Target, a carrier domain-containing protein: MTSTDLAAEIHEYIVATFLDGEDGEDLTHDYDLIASGVIDSLGLVRMVSHIGRLYELPVDDLDFGPDDFRSIAAITAFIGANSRALAA
Binder, the starting nanobody: QVQLVESGGGLVQAGGSLRLSCVVSGSVSGNEIIGWYRQAPGKQRELVAAILGKSALAYVDSVKGRFTISKDNAKKTVYLQMNSLKPEDTADYFCNLEYFLGPDGDVWGQGTQVTVSS

The predicted pose of the binder on its target:
Amino acid sequence: MTSTDLAAEIHEYIVATFLDGEDGEDLTHDYDLIASGVIDSLGLVRMVSHIGRLYELPVDDLDFGPDDFRSIAAITAFIGANSRALAA
Amino acid sequence: QVQLVESGGGLVQAGGSLRLSCVVSGSVSGNEIIGWYRQAPGKQRELVAAILGKSALAYVDSVKGRFTISKDNAKKTVYLQMNSLKPEDTADYFCNLEYFLGPDGDVWGQGTQVTVSS
Repeated sequence: MTSTDLAAEIHEYIVATFLDGEDGEDLTHDYDLIASGVIDSLGLVRMVSHIGRLYELPVDDLDFGPDDFRSIAAITAFIGANSRALAA
Repeated sequence: QVQLVESGGGLVQAGGSLRLSCVVSGSVSGNEIIGWYRQAPGKQRELVAAILGKSALAYVDSVKGRFTISKDNAKKTVYLQMNSLKPEDTADYFCNLEYFLGPDGDVWGQGTQVTVSS
């Protein structure tokens, strides 16, 4: 899976989950999802659970913070660096 | 199968502290969200705090700065440290484990009562 394909999957998830399927075209990969209020603290916890299961992230072993999930670009990079499912 | 057992509730004076424990038994992957919810008489059950892994934490605004959720993987236990308790914190407190499989996959404990007297 390419980083472009992964970013598209994350974009679709964000739009469906936090934007009710609306206004996804305005959501750039650098858009600050936390400062904008798109993702609150519970939403972040649930998103990490989702991506952790889907991409096999060892979330109990990982040290991460809000900056790792601040944008689609950051989330994509975090998954690429830590996913056991995508590792080659 | 997974079971949750809460403990640590009781009667405490306003301004006091309690620590709730939620012992998780059974087979879990470690990617589950564990949360504390509470329900006061005549109210709906509400989220208090949630934890995933060691780094993903959430709190309801009314407890921020006063309550701390944490986990000890070796003991399979999630804690809720409740400081600066107020009478409005009086409720039944429930531990919850949230599965990816949707609402029917959630596991609830039996609850532990916290009563804060003035």

Carrier domains ferry covalently attached intermediates between enzymes. The site combined helix residues (Ser41 to Arg53, Val59 to Asp61, Pro66) with loop residues (Leu57, Pro58, Leu62 to Phe64). Leu42, Leu44, Val45, Val48, Val59 and Phe64 made it greasy; Asp60, Asp61 and Asp63 gave it negative charge, and Arg46 and Arg53 positive charge. Binder numbering was sequential along the chain. Structures and outcomes alike were computed; no affinity was measured. The starting nanobody was the first template.

Round 1 was Asn31Gln/Ile33Phe/Leu57Thr. Mutant Asn31Gln/Ile33Phe/Leu57Thr; the target binding was predicted to be greatly diminished, so the template stayed. In CDR1, the backbone of Asn31 had hydrogen-bonded to target Ser49, and Ile33 had packed against Val45, Arg46 and Ser49. Leu57, in CDR2, only grazed Ser41 and Val45. The variant's placement was too uncertain to read new contacts. The bulkier Phe33 may have fitted poorly, but the three replacements were not separated.

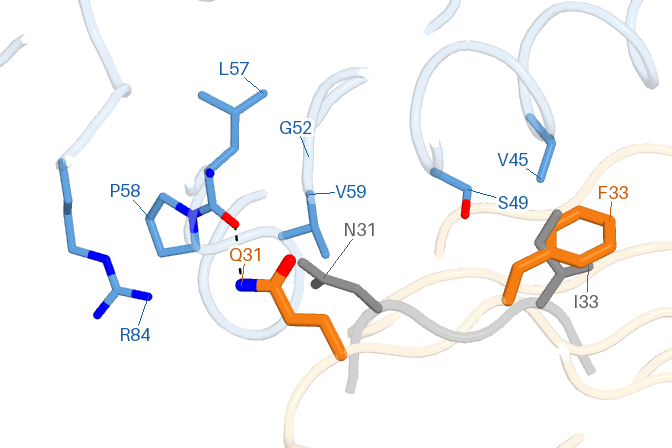
Asn31Gln and Ile33Phe near target residues Val45, Ser49, Gly52 and Val59, with the old side chains gray, the new ones orange and the target's residues blue. These views use one predicted model apiece and draw its polar contacts as dashes; the text counts only contacts that most of the models share.

Round 2 was Phe100Tyr/Pro103Glu, both in CDR3. Predicted target affinity for this variant, against the template, was similar, and the template was kept. Phe100 had packed on target His50 and Arg53. Tyr100 kept both contacts and added a hydrogen bond to His50, which its hydroxyl makes possible. Position 103 had no steady target contact before or after, so its charge probably mattered little.

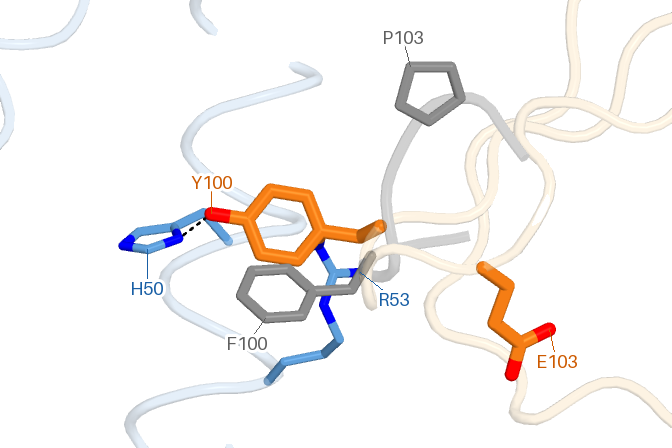
Phe100Tyr and Pro103Glu, with target residues His50 and Arg53.

Round 3 was Gly30Asn/Asn31Thr/Phe100Tyr. Under these replacements, the interface with the target was predicted to become stronger, and the variant became the template. In CDR1, Gly30 had only brushed target Asp60, whereas Asn30 packed on it. Thr31 kept the backbone hydrogen bond to Ser49 and added packing on Gly52 and Arg53. Tyr100 held the old contacts with His50 and Arg53. The extra CDR1 contact may have helped, though no replacement was tested alone.

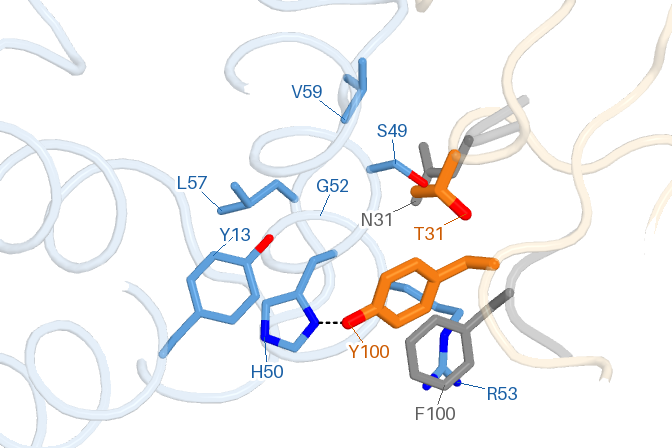
Asn31Thr and Phe100Tyr, with target residues Ser49, His50, Gly52 and Arg53 among those drawn.

Round 4 was Ser55Arg/Ala58Gly, both in CDR2. After this pair, the binder was predicted to hold on to the target far more loosely than the template did; the template stayed. The Ser55 side chain had hydrogen-bonded to the backbone of target Phe64 and packed on that residue, while Ala58 had packed on Ser41 and Leu42. No trustworthy new contacts could be read. Glycine has no side chain to replace alanine's small nonpolar one, a possible part of the loss.

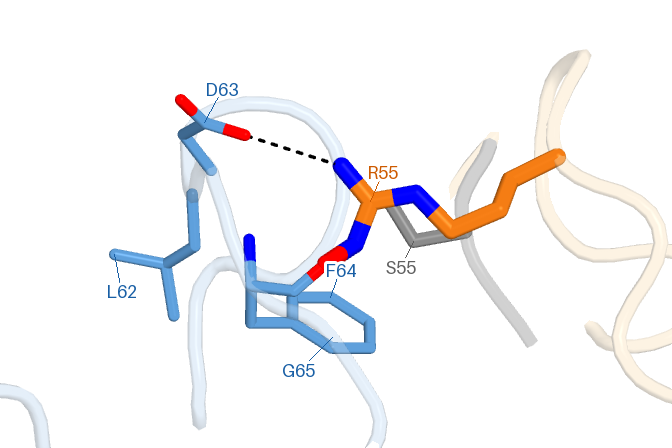
Ser55Arg, with target residues Leu62, Asp63, Phe64 and Gly65.

Round 5 was Leu52Phe/Leu101Asp. The binding outlook was likely negative, a plain predicted loss, and the template stayed. In CDR2, Phe52 packed on the same target residues as Leu52: Val48, Ser49 and Val59. In CDR3, Asp101 kept Leu101's packing on Arg53 and gained a salt bridge to it. These contacts did not explain the loss; evidently an added salt bridge was no guarantee of a better prediction.

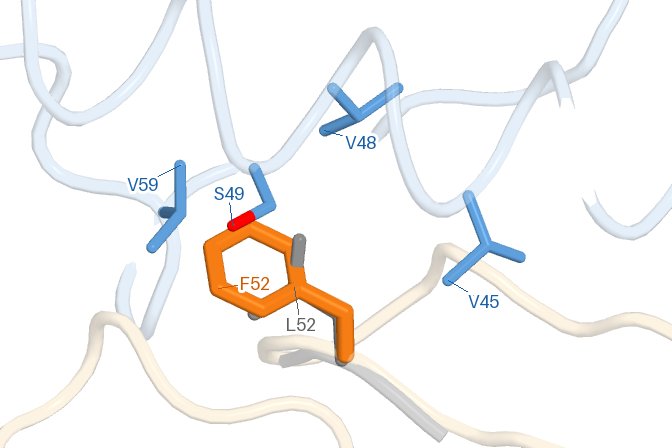
Leu52Phe, with target residues Val45, Val48, Ser49 and Val59.

Round 6 was Asn30Arg/Leu52Thr. Mutant Asn30Arg/Leu52Thr; the target binding was predicted to be diminished, and the template stayed. Arg30 still packed on target Asp60. Thr52 touched Val45 and Val48 but gave up Ser49 and Val59. The binder shifted: Leu57 gained Leu44, Val45 and Val48, while Ala56 lost Val45 and Phe64 and Ala58 lost Leu42. Threonine is smaller and more polar than leucine, which probably suited this greasy spot less well.

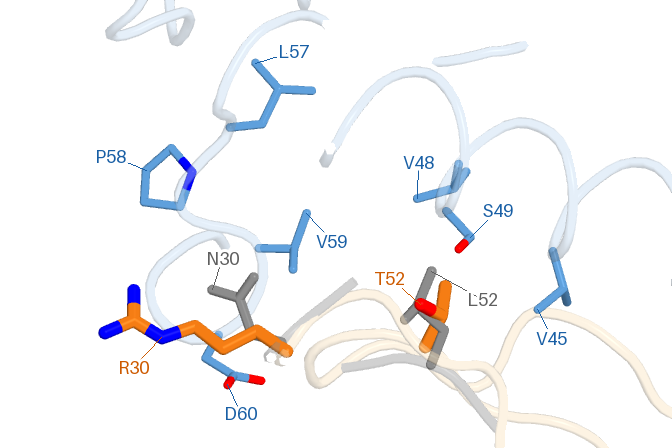
Leu52Thr and Asn30Arg, with target residues Val45, Val48, Ser49, Val59 and Asp60 among those drawn.

Round 7 was Leu52Trp/Ser55Ile/Glu98Leu. Predicted target affinity, against the template, was far lower, and the template stayed. Before the change, Leu52 had packed on target Val48, Ser49 and Val59, Ser55 had bonded to the backbone of Phe64, and Glu98, in CDR3, had formed a salt bridge with Arg46. The new arrangement was too uncertain to interpret. Leucine has no charge with which to pair with Arg46, so that loss may have contributed.

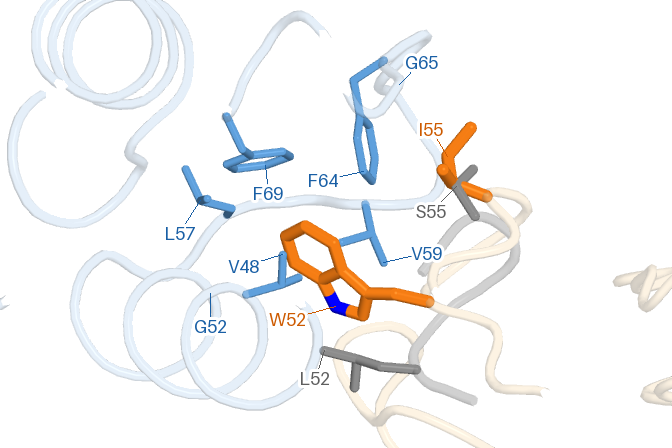
Leu52Trp and Ser55Ile, with target residues Val48, Gly52, Val59 and Phe64 among those drawn.

Round 8 was Asn30Trp/Ala58Tyr. Under these replacements, the interface with the target was predicted to become weaker, and the template stayed. Trp30 made only light contact with target Val59 and Asp60, where Asn30 had packed on Asp60. Tyr58 stayed against Ser41 but lost Leu42, and Thr31 lost Gly52. Both new side chains were larger, yet neither gained firm contacts; their bulk may have been hard to accommodate.

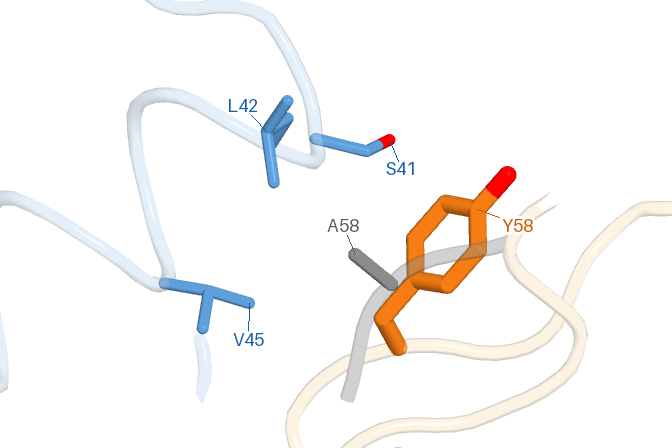
Ala58Tyr, with target residues Ser41, Leu42 and Val45.

Round 9 was Ile33Glu/Leu52Phe. After this pair, the binder was predicted to hold on to the target far more loosely than the template did, and the template stayed. Ile33 had packed on target Val45, Arg46 and Ser49, and Leu52 on Val48, Ser49 and Val59. The replacement contacts could not be read reliably. A charged glutamate in place of greasy isoleucine was a plausible problem, but Leu52Phe was changed alongside it.

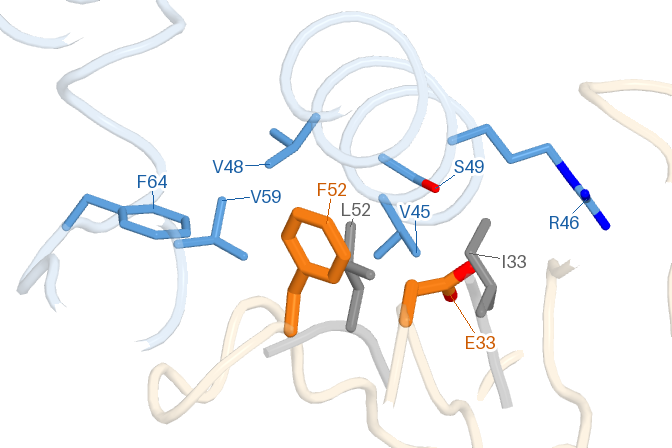
Leu52Phe and Ile33Glu, with target residues Val45, Arg46, Val48, Ser49 and Val59 among those drawn.

Round 10 was Thr31Glu/Leu52Gln/Gly53Pro. The binding outlook was likely negative, with a large predicted loss, and the template stayed. Thr31 had supplied the backbone hydrogen bond to target Ser49 and packed on Gly52 and Arg53; Leu52 had covered Val48, Ser49 and Val59; Gly53, in CDR2, had lightly met Val59 and Asp60. None of the new contacts could be trusted. Polar glutamine was probably a poorer partner than leucine for the two valines, but the share of each replacement was unknown.

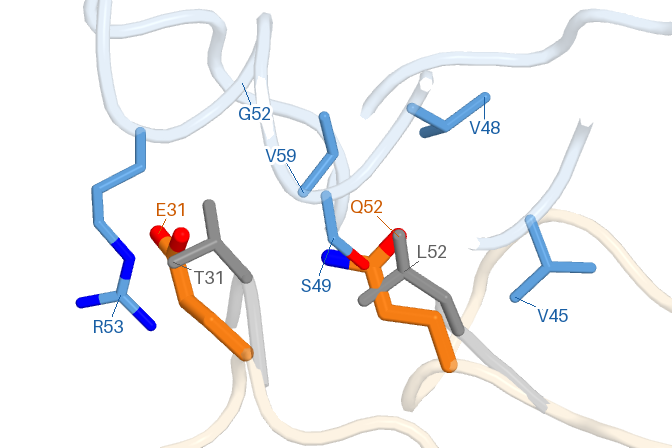
Leu52Gln and Thr31Glu, with target residues Val48, Ser49, Gly52, Arg53 and Val59 among those drawn.

Round 11 was Asn30Leu/Leu101Tyr. Mutant Asn30Leu/Leu101Tyr; the target binding was predicted to be diminished, and the template stayed. Leu30 only skimmed target Asp60, on which Asn30 had packed. In CDR3, Tyr101 had no steady target contact, so Leu101's packing on Arg53 was gone. Nonpolar leucine offers little to a charged aspartate, one likely contributor.

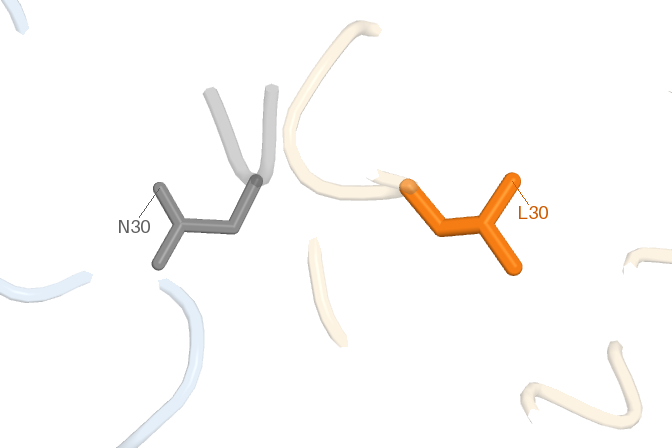
Asn30Leu, with the old binder laid onto the new pose and no target residue close enough to be drawn.

Round 12 was Leu52Ser/Leu101Phe. Predicted target affinity, against the template, was far lower, and the template stayed. Leu52 had packed on target Val48, Ser49 and Val59, and Leu101 on Arg53. What replaced those contacts could not be determined. Serine's small, polar side chain offers much less nonpolar surface than leucine's, which may explain part of the drop.

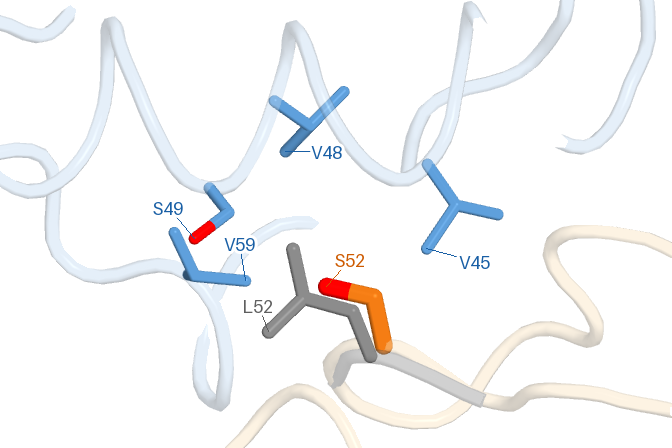
Leu52Ser, with the variant laid onto the earlier design's pose and target residues Val45, Val48, Ser49 and Val59.

Round 13 was Thr31Trp/Ser55Asn/Leu57Phe. Under these replacements, the interface with the target was predicted to become weaker, and the template stayed. Trp31 packed on target Leu57, Pro58 and Arg84, giving up the backbone bond to Ser49 and the packing on Gly52 and Arg53. Asn55 had only loose contact with Leu62, Asp63 and Phe64, and Phe57 had none that lasted. The binder moved: Ile33 exchanged Arg46 for Val48, Leu47 gained Ser41, and Leu52 lost Ser49 and Val59. Binder Glu32 also came close to target Asp60, where like charges would repel.

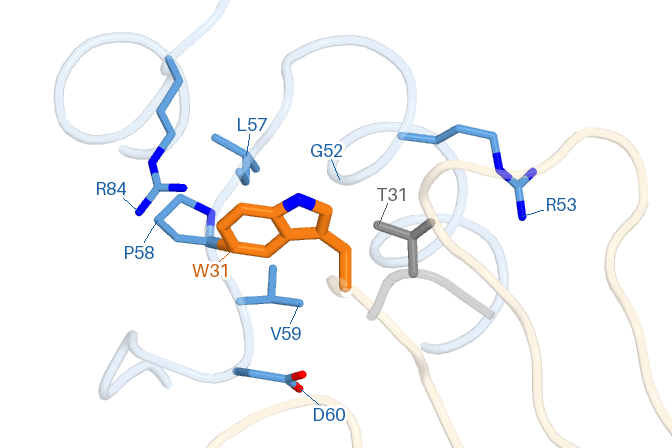
Thr31Trp, with target residues Gly52, Arg53, Leu57, Pro58, Asp60 and Arg84 among those drawn.

Round 14 was Thr31Val/Leu57Arg/Tyr100Phe. After these replacements, the binder was predicted to hold on to the target about as tightly as the template did, and the template was kept. Val31 preserved the backbone bond to target Ser49 and the packing on Gly52 and Arg53. Arg57 touched Ser41 and Val45 as lightly as Leu57 had. Phe100 lost steady contact with His50 and Arg53, while Leu52 gained Val45. Valine is close to threonine in size, which probably helped position 31 keep its role.

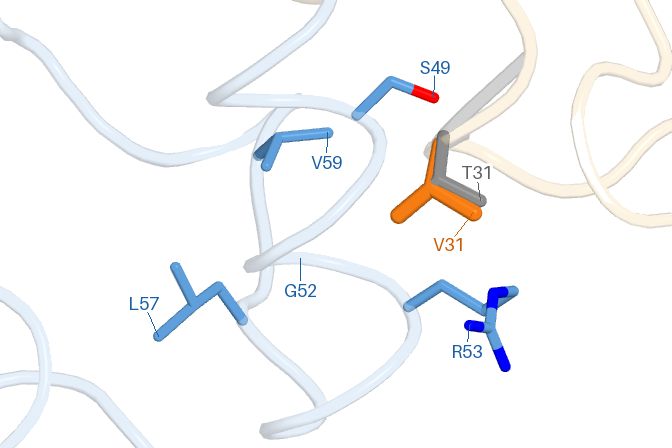
Thr31Val, with target residues Ser49, Gly52, Arg53, Leu57 and Val59.

Round 15 was Asn30Tyr/Ala56Tyr. The binding outlook was likely negative, with a large predicted loss, and the template stayed. Tyr30 still packed on target Asp60. In CDR2, Ala56 had packed on Val45 and Phe64; Tyr56 met Leu44 and Pro66 instead. The binder shifted, and Thr31 lost its bond to Ser49 and its packing on Arg53, while Ile33 lost Arg46. Leu52 gained Val45 and Phe64, and Lys54 gained a backbone-to-backbone bond with Leu62. Tyrosine's much greater size at position 56 may have forced the shift.

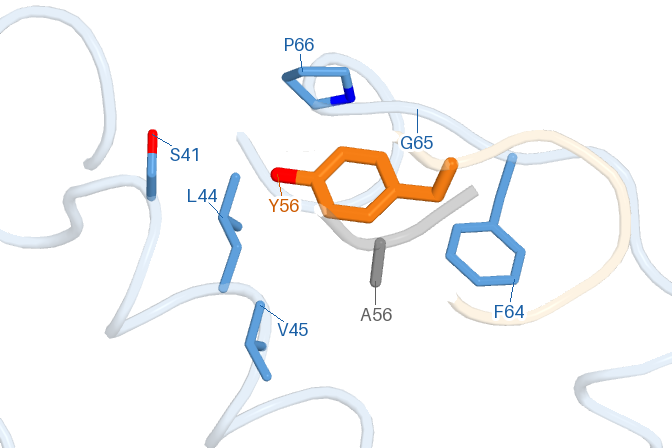
Ala56Tyr, with target residues Leu44, Val45, Phe64 and Pro66 among those drawn.

Round 16 was Ala56Leu/Ala58His. Mutant Ala56Leu/Ala58His; the target binding was predicted to be enhanced, and the variant became the template. Leu56 packed on target Leu44, Val48, Phe64 and Pro66. The His58 side chain hydrogen-bonded to Ser41 and to the backbone of Leu42, while keeping alanine's packing on both. Ser55 lost its packing on Phe64. More nonpolar surface at 56 and new polar contacts at 58 both plausibly helped, but their shares were not separated.

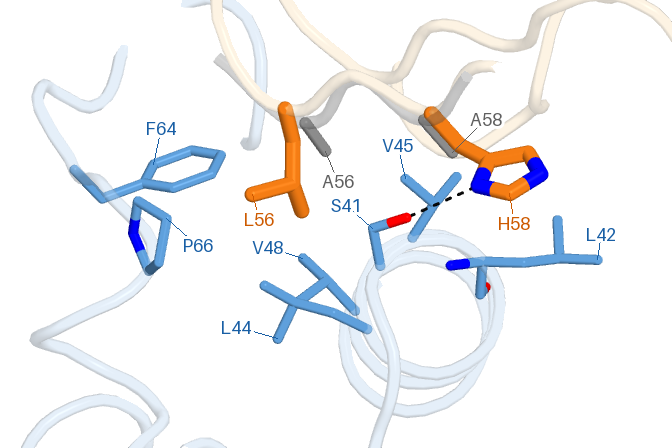
Ala56Leu and Ala58His, with target residues Ser41, Leu42, Leu44, Val48, Phe64 and Pro66 among those drawn.

Round 17 was Leu56Pro/Tyr99Asn. Predicted target affinity, against the template, was far lower, and the template stayed. Pro56 made only light contact with target Phe64, Gly65 and Pro66, so Leu56's hold on Leu44 and Val48 was lost. In CDR3, Asn99 grazed Arg53, on which Tyr99 had packed. Leu52 and Ser55 gained Phe64 and Leu57 gained Val48, but Ile33 lost Arg46, Leu47 lost Leu42 and Leu52 lost Ser49. The smaller nonpolar surface of proline probably contributed.

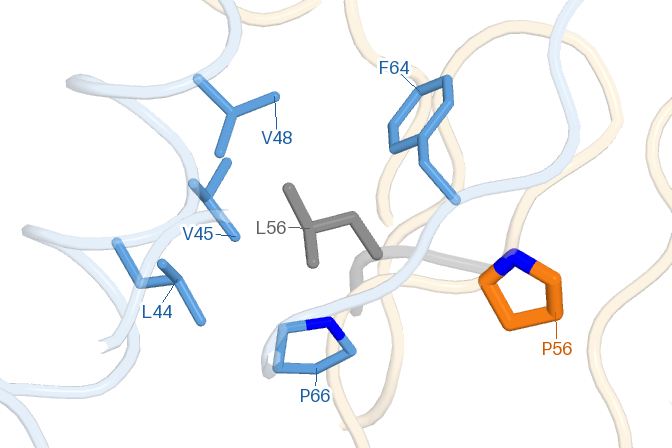
Leu56Pro, with target residues Leu44, Val45, Val48, Phe64 and Pro66.

Round 18 was Leu57Thr/Tyr99Asp. Under this pair, the interface with the target was predicted to become stronger, and the variant became the template. Thr57 touched target Ser41 and Val45 as lightly as Leu57 had, and Asp99 met Arg53 only lightly. Elsewhere, Lys54 packed on Asp61 and formed a salt bridge with Asp63, while Ser55 lost its bond to the backbone of Phe64. The new opposite-charge pairing may have helped; why these replacements brought it about was unclear.

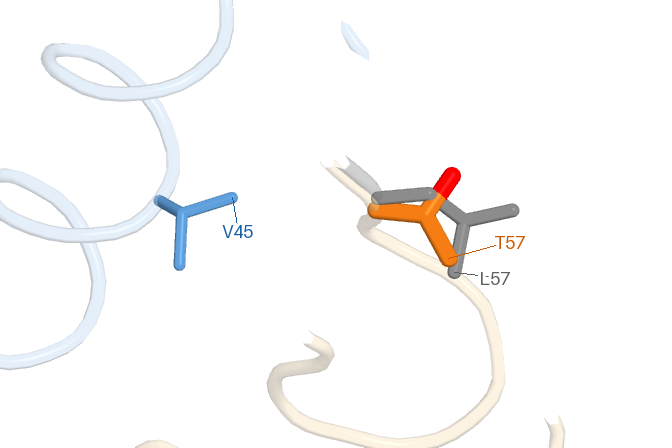
Leu57Thr, with target residue Val45.

The round 18 variant was the overall best, predicted to bind far better than the starting nanobody.
Final design: QVQLVESGGGLVQAGGSLRLSCVVSGSVSNTEIIGWYRQAPGKQRELVAAILGKSLTHYVDSVKGRFTISKDNAKKTVYLQMNSLKPEDTADYFCNLEDYLGPDGDVWGQGTQVTVSS

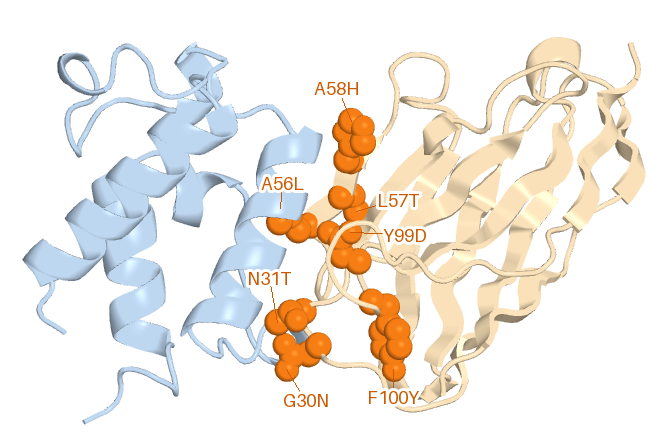
The whole final complex, with the target pale blue, the binder pale orange and the side chains that differ from the start shown as orange spheres.

For this target, the predictions favored a greasy center with polar and charged contacts around it. Leu52 and Ile33 formed much of that center, and every set that replaced either one scored worse, although neither was tested alone. Position 56 favored leucine over the larger tyrosine or the proline. At 58, histidine was favored for its bonds to Ser41 and Leu42; glycine and tyrosine appeared only in losing sets.

In CDR1, position 31 needed to keep its backbone bond to Ser49, with threonine or valine. Asn30 suited the edge near Asp60, while arginine, tryptophan, leucine and tyrosine there all came in losing sets. The charge pairs worth keeping were Glu98 with Arg46, Lys71 with Asp60 and Lys54 with Asp63, though only Glu98 was ever replaced, and never alone.

Positions 57 and 100 looked more tolerant. Position 99 accepted aspartate in the final design, while Leu101 was best left alone, since all three sets that changed it lost. The predictions advised against polar or charged side chains in the greasy center, and against bulk at 56 or 58 that brings no firm contact.